# Shaping a minibinder against a bacterial lysozyme

The target is a lysozyme from Burkholderiaceae, or possibly one domain of it. Its binding site here is made mostly of two loops, one near each end of the chain, along with parts of nearby helices.

Target sequence: MNWLEMAIDLAKQFEGCELKAYPDPAKGWLVPTIGYGATGYGINRDTVWTQDQADSDLVNRMRTIGSQLNTLVKVPMTDEQKGALADFAYNLGLTALSNSTLLRLFNSGDAQAASGEFGKWIHAGGVTLPGLVKRRDAERALFLLGS

The starting binder, 64 residues in three helices: MDEEKAKAIAAFLMSELRKAESGEEAQAFIDKLLELHRSPKTSPYMKEAADFVLDRFAKFLIDQ

The target's N-terminal loop presents Glu18, Tyr22, Pro23 and Pro25, while its C-terminal loop runs from Trp121 to Leu129. Each trial mutates the current lead, meaning the best design so far, and is compared with it. All structures and outcomes here are computed, so they are plausible predictions that no experiment has checked.

## The target's N-terminal loop

Q: Binder Ala26, in helix 2, rests against target Pro25. What does A26E do?

A: It brings a large predicted loss, and the binder can no longer be placed reliably. A charged carboxylate probably suits this nonpolar proline contact poorly.

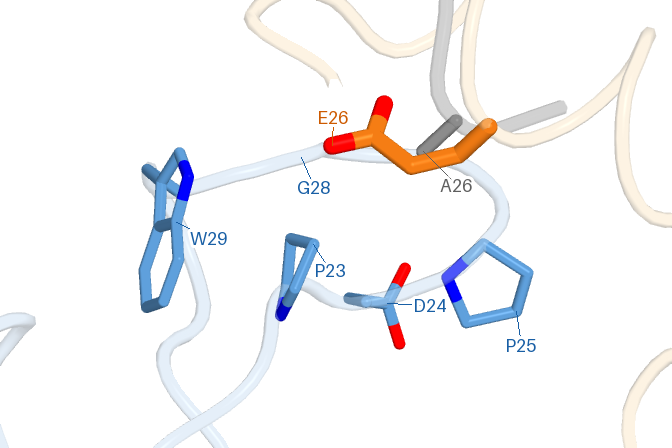
A26E near target Pro23, Asp24 and Pro25, with the old side chain gray, the new one orange and target residues blue. Here and below, any dashes link polar atoms that lie close in one sampled model; the text follows the consensus of the predictions, so the two can differ.

Q: What if A26I puts a branched hydrocarbon at the same contact with target Pro25?

A: The score is about level, so alanine stays. Isoleucine keeps Pro25 and reaches target Pro23 and Gly28, but binder Gln27 loses its backbone hydrogen bond to Pro25, among other shifts. There seems to be room for nonpolar bulk, but little reward.

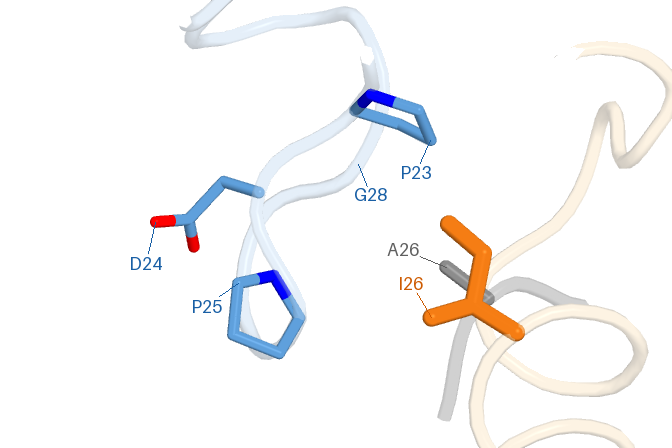
A26I beside target Pro23, Pro25 and Gly28.

Q: Binder Arg18, in helix 1, forms a salt bridge with target Glu18, hydrogen-bonds to the backbone of target Lys20 and Ala21, and lies against Lys20 and Tyr22. How does R18V fare?

A: It is expected to be a much weaker binder, and no dependable pose emerges. Valine is short and nonpolar, so it presumably replaces none of those polar links.

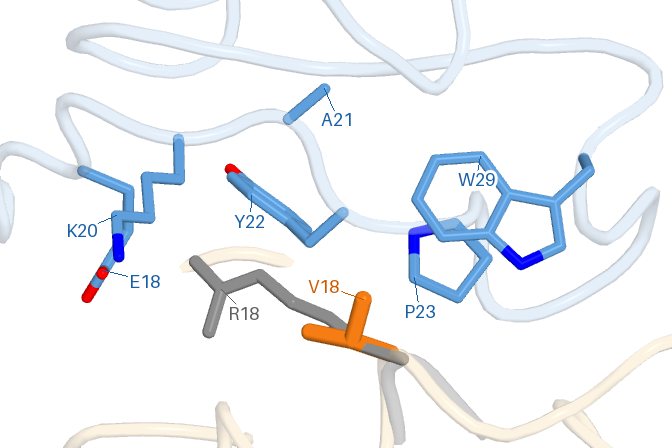
R18V with target Glu18, Lys20, Ala21 and Tyr22.

Q: And R18Q, which swaps that salt-bridging arginine for a neutral amide?

A: It is inferior by the score. Glutamine keeps the hydrogen bonds and the contact with target Tyr22, but loses the salt bridge and the packing against target Lys20. Hydrogen bonding apparently does only part of arginine's job.

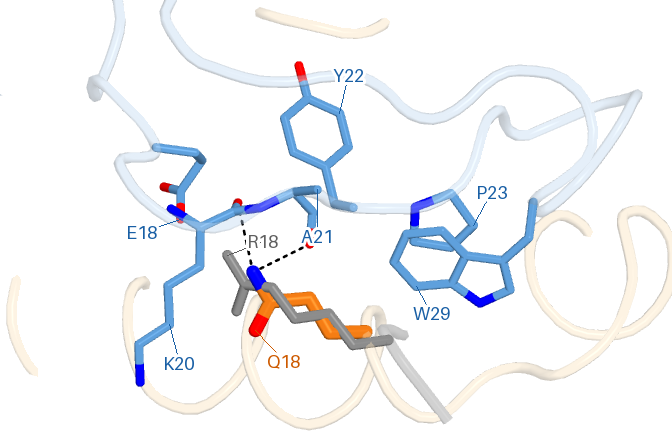
R18Q with target Glu18, Lys20, Ala21 and Tyr22.

## Around the target's C-terminal loop

Q: Binder Arg38, in helix 2, touches target Val127 and hydrogen-bonds to the backbone of target Gly125. What follows from R38K?

A: This is a predicted gain, and it becomes the current lead. Lysine keeps the positive charge and the Val127 contact but drops the hydrogen bond. The contacts do not explain the improvement.

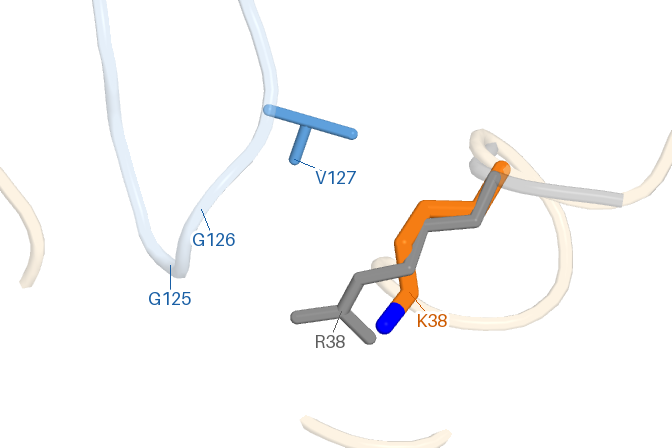
R38K beside target Gly125, Gly126 and Val127.

Q: Binder Ile62, in the tail after helix 3, sits against target Leu92 and Trp121. What happens with I62M?

A: The variant is far inferior by the score. Methionine touches the same residues, while binder Asp55 slips off target Gly131 and Leu132 and binder Phe60 meets target Ala26. Branched isoleucine may hold the tail more firmly than flexible methionine does.

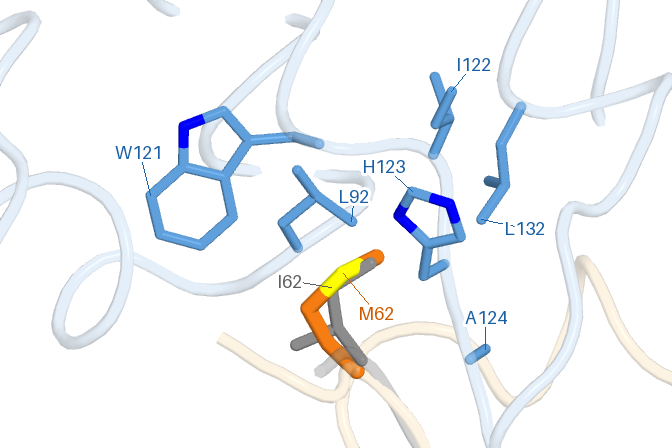
I62M with target Leu92, Trp121 and Leu132.

Q: R18I/L34V/F60S/Q64V alters the binder's bridge to target Glu18, plus Leu34, Phe60 and Gln64, which touch target Gly125, Pro25 and Trp121 respectively. What is the result?

A: The predicted loss is large, with no trustworthy placement. Removing binder Arg18 is a likely contributor, given the earlier trials, but the mutations cannot be separated.

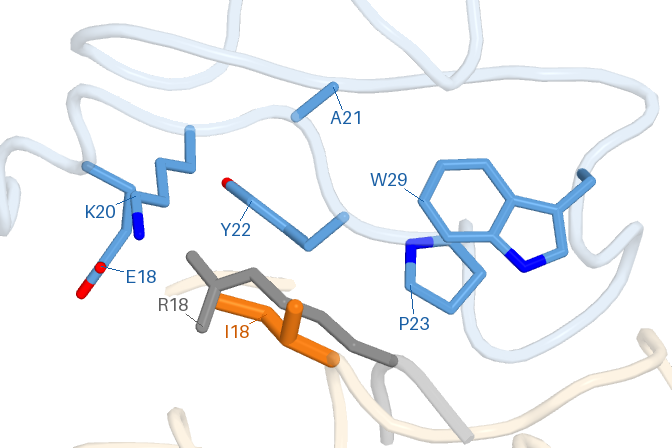
R18I near target Glu18, Lys20 and Tyr22.

Q: Binder Asp51, in helix 3, contacts target Pro130 and hydrogen-bonds to the backbone of target Gly131. Where does D51G land?

A: It is expected to bind about as well, and the current lead keeps aspartate. Glycine makes no lasting contact, and binder Asp55 and Arg56 let go of target Leu132 and Gly16 respectively. The aspartate's contacts seem to contribute little.

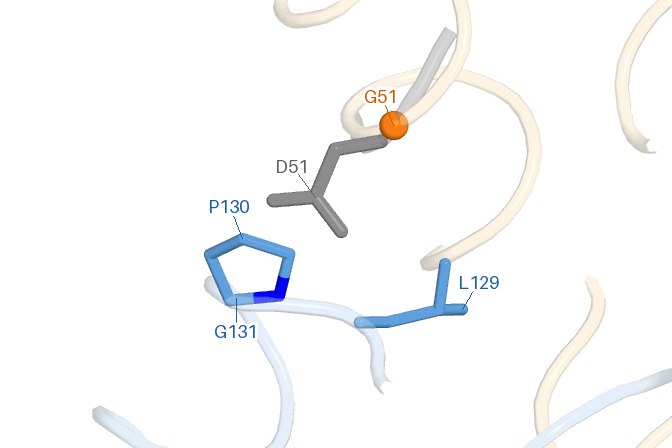
D51G beside target Leu129, Pro130 and Gly131.

## Helix 3 and the binder's tail

Q: Binder Ala26 touches target Pro25, and binder Arg56 meets target Gly16 and forms a salt bridge with Glu18. Binder Leu61 and Asp63 grip the target from His123 to Gly126 through packing and backbone hydrogen bonds. What does A26S/R56G/L61I/D63I do?

A: A much weaker binder is expected, and its position on the target is uncertain. Removing the bridging arginine, placing glycine in a helix and disturbing the tail could each contribute.

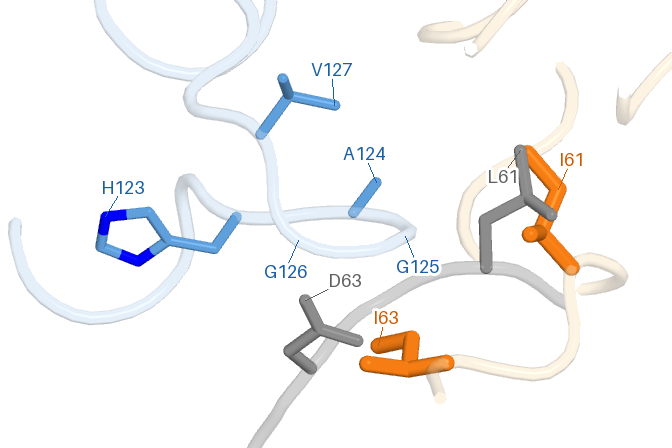
D63I and L61I, laid onto the earlier design's pose, with target His123 through Val127.

Q: Binder Asp31 has no lasting target contact. Binder Asp55 touches target Gly131 and Leu132 and bonds through its backbone to Asn91, binder Phe57 lies against target Tyr22 and Pro25, and binder Gln64 meets target Trp121. How about D31N/D55S/F57H/Q64N?

A: It is far inferior by the score. Binder Ser55 and His57 keep the old partners, while Asn31 and Asn64 hold none, and a few contacts shift along the target's N-terminal loop. The more polar histidine may suit Tyr22 and Pro25 less well, though this trial isolates no cause.

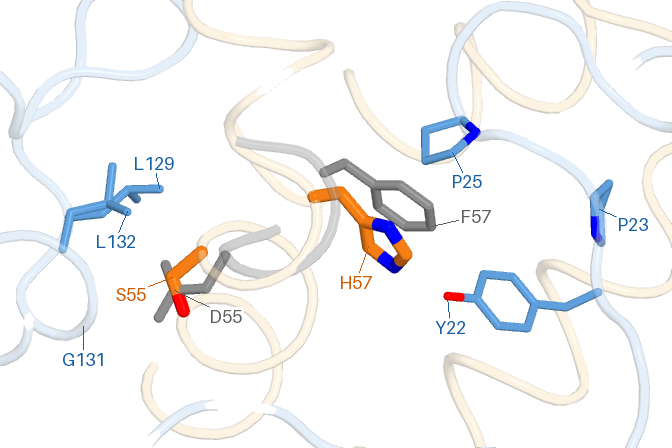
D55S and F57H with target Tyr22, Pro25, Gly131 and Leu132.

## Helix 1 and its neighbors

Q: Binder Ala20, in the loop after helix 1, hydrogen-bonds through its backbone to target Trp29. What comes of A20Y?

A: A large predicted loss follows. The backbone bond survives and binder Arg18 adds one to Trp29, but the new ring finds no partner. Binder Asp55 and Ala58 both lose target Leu132, suggesting that the bulk changes how the binder sits.

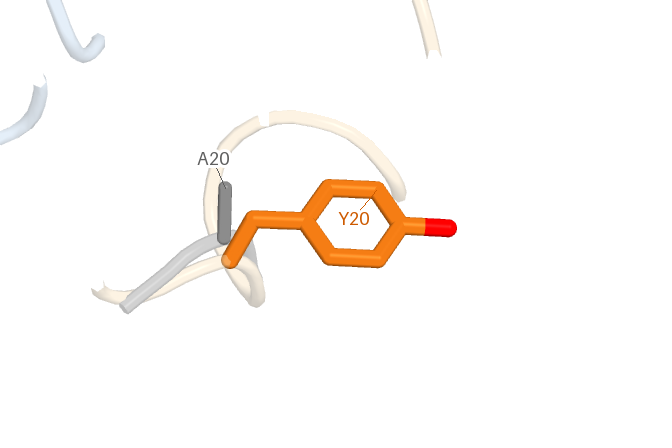
A20Y, with no target residue close enough to draw.

Q: Binder Leu17, in helix 1, leans on target Pro23. What comes of L17Y?

A: It is expected to be a stronger binder, so L17Y joins R38K in the current lead. Tyrosine contacts target Tyr22 and Pro23 and hydrogen-bonds to the Pro23 backbone. A ring with a polar tip probably suits this mix of rings and exposed backbone. Across the site, binder His37 trades target Leu129 for Val127, and binder Asp51 loses its contacts.

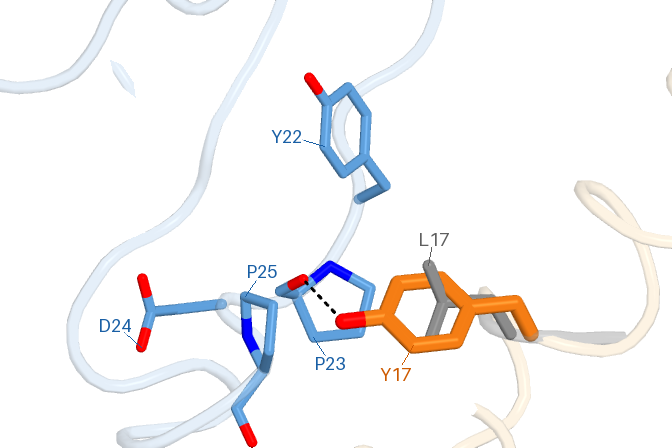
L17Y beside target Tyr22 and Pro23.

Q: Binder Arg18 now bridges to target Glu18, bonds to the target's Ala21 backbone, and touches its Ala21, Tyr22 and Trp29. How does R18N compare?

A: It is inferior by the score. Asparagine touches target Tyr22 and Pro23 without either polar link, and binder Tyr17 loses Tyr22. The short, neutral amide likely lacks both the reach and the charge for this spot.

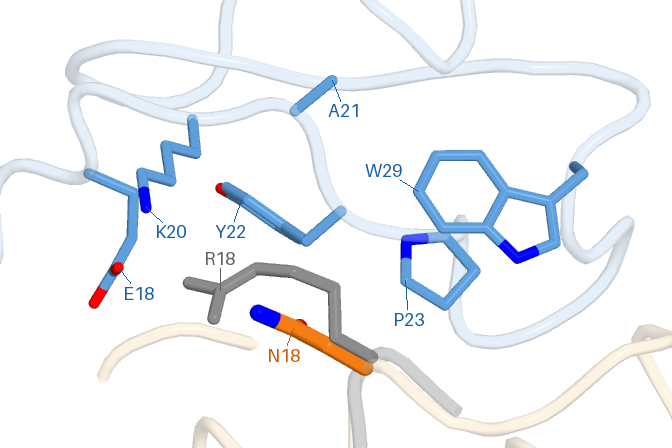
R18N with target Glu18, Ala21, Tyr22 and Pro23.

Q: R18L/G23E/F57R/F60Y replaces that same arginine and binder Gly23, which grazes target Asp24 through Gly28. It also changes binder Phe57, against target Tyr22 and Pro25, and binder Phe60, against target Asp24 and Pro25. What happens?

A: The result is a large predicted loss, with no clear binding pose. Losing the salt bridge and adding charges beside the loop are plausible causes, but no single mutation can be blamed.

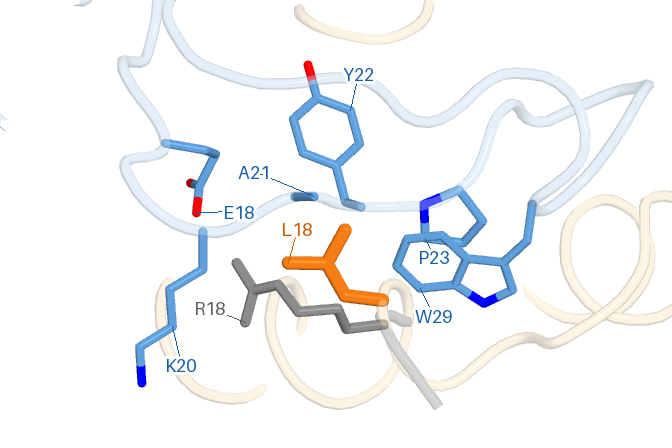
R18L, laid onto the earlier design's pose, near target Glu18, Tyr22 and Trp29.

Q: Binder Met14 touches target Glu18 and Tyr22, and binder Ala58 touches target Leu132. Binder Glu21 and Arg56 form salt bridges with target Arg45 and Glu18 respectively. What does M14E/E21F/R56N/A58S do?

A: It is expected to be a much weaker binder and cannot be positioned with confidence. Both bridging charges are gone, and the new glutamate may repel target Glu18, though the separate effects are unknown.

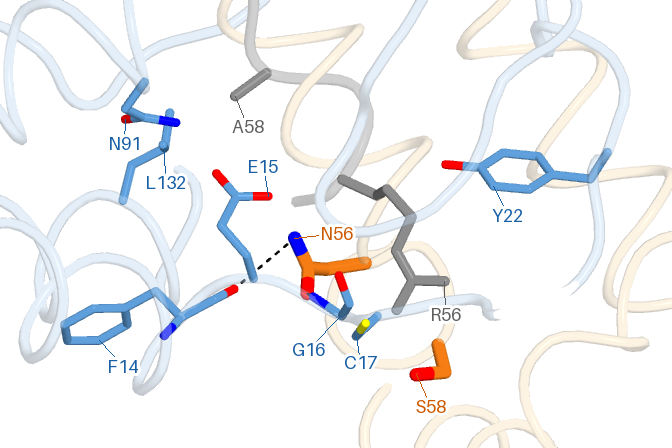
R56N and A58S with target Gly16, Tyr22, Asn91 and Leu132.

## Where helices 2 and 3 meet the loops

Q: Binder Ala8, in helix 1, and Gln64 have no stable target contact in the current lead. Binder His37 touches target Val127, and binder Phe60 touches target Asp24 and Pro25. How does A8K/H37V/F60Y/Q64N fare?

A: It is superior by the score, and all four mutations enter the current lead. Binder Val37 contacts target Val127 and Leu129, and binder Tyr60 keeps its packing while adding a hydrogen bond to target Asp24. Binder Asn64 touches target Trp121 and bonds to the target's Lys120 backbone, whereas binder Lys8 finds no partner. Among other shifts, binder Ile30 reaches target Pro25 and binder Leu34 moves from target Gly125 to Val127.

Better nonpolar packing and new hydrogen bonds may both help. Credit belongs to the set, especially as F60Y and Q64N each appear earlier in a losing combination.

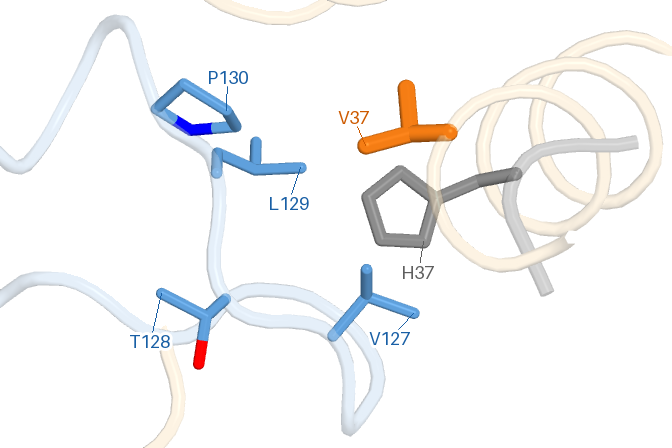
H37V beside target Val127 and Leu129.

Q: Binder Phe57, in helix 3, still lies against target Tyr22 and Pro25. What does F57K do?

A: It produces a large predicted loss. Lysine touches the same residues, but a flexible, charged chain probably matches their rings poorly. Binder Asp55 also loses a salt bridge to target Arg135, even as it regains target Gly131 and Leu132.

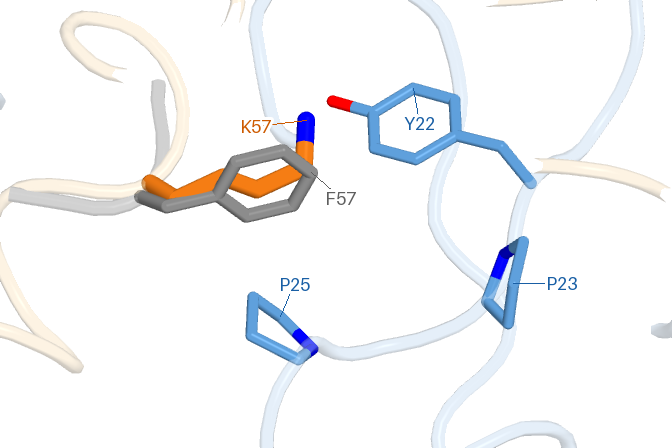
F57K with target Tyr22, Pro23 and Pro25.

## The whole interface

The best design carries A8K/L17Y/H37V/R38K/F60Y/Q64N. It is far superior to the start by the score, and its interface is predicted with confidence.

Its sequence: MDEEKAKKIAAFLMSEYRKAESGEEAQAFIDKLLELVKSPKTSPYMKEAADFVLDRFAKYLIDN

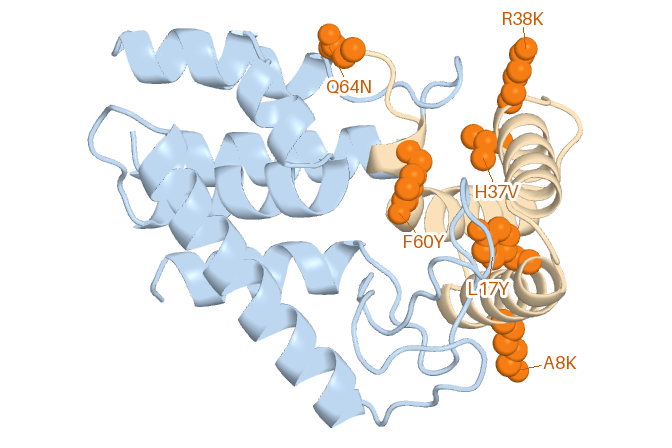
The whole final complex, with the target pale blue, the binder pale orange and side chains that differ from the start as orange spheres.

At the target's N-terminal loop, the predictions favor arginine at binder position 18, where it reaches both target Glu18 and the nearby backbone. They also favor aromatic rings against the loop's tyrosine and prolines, with tyrosine at binder position 17 and phenylalanine at 57. Binder Tyr60 and the salt bridges from binder Glu21 and Arg56 fit too, though the evidence comes only from combined mutations.

At the C-terminal loop, the predictions favor lysine over arginine at binder position 38 and isoleucine over methionine at 62, with the tail's backbone bonded to the target's. Nonpolar Val37 and polar Asn64 on the binder are supported as part of a set. Binder position 51 tolerates glycine, and position 26 tolerates isoleucine.

The changes to avoid in the binder, by these predictions, are a shorter, neutral residue at 18, a bulky ring at 20, a negative charge at 26 and a positive charge in place of the ring at 57.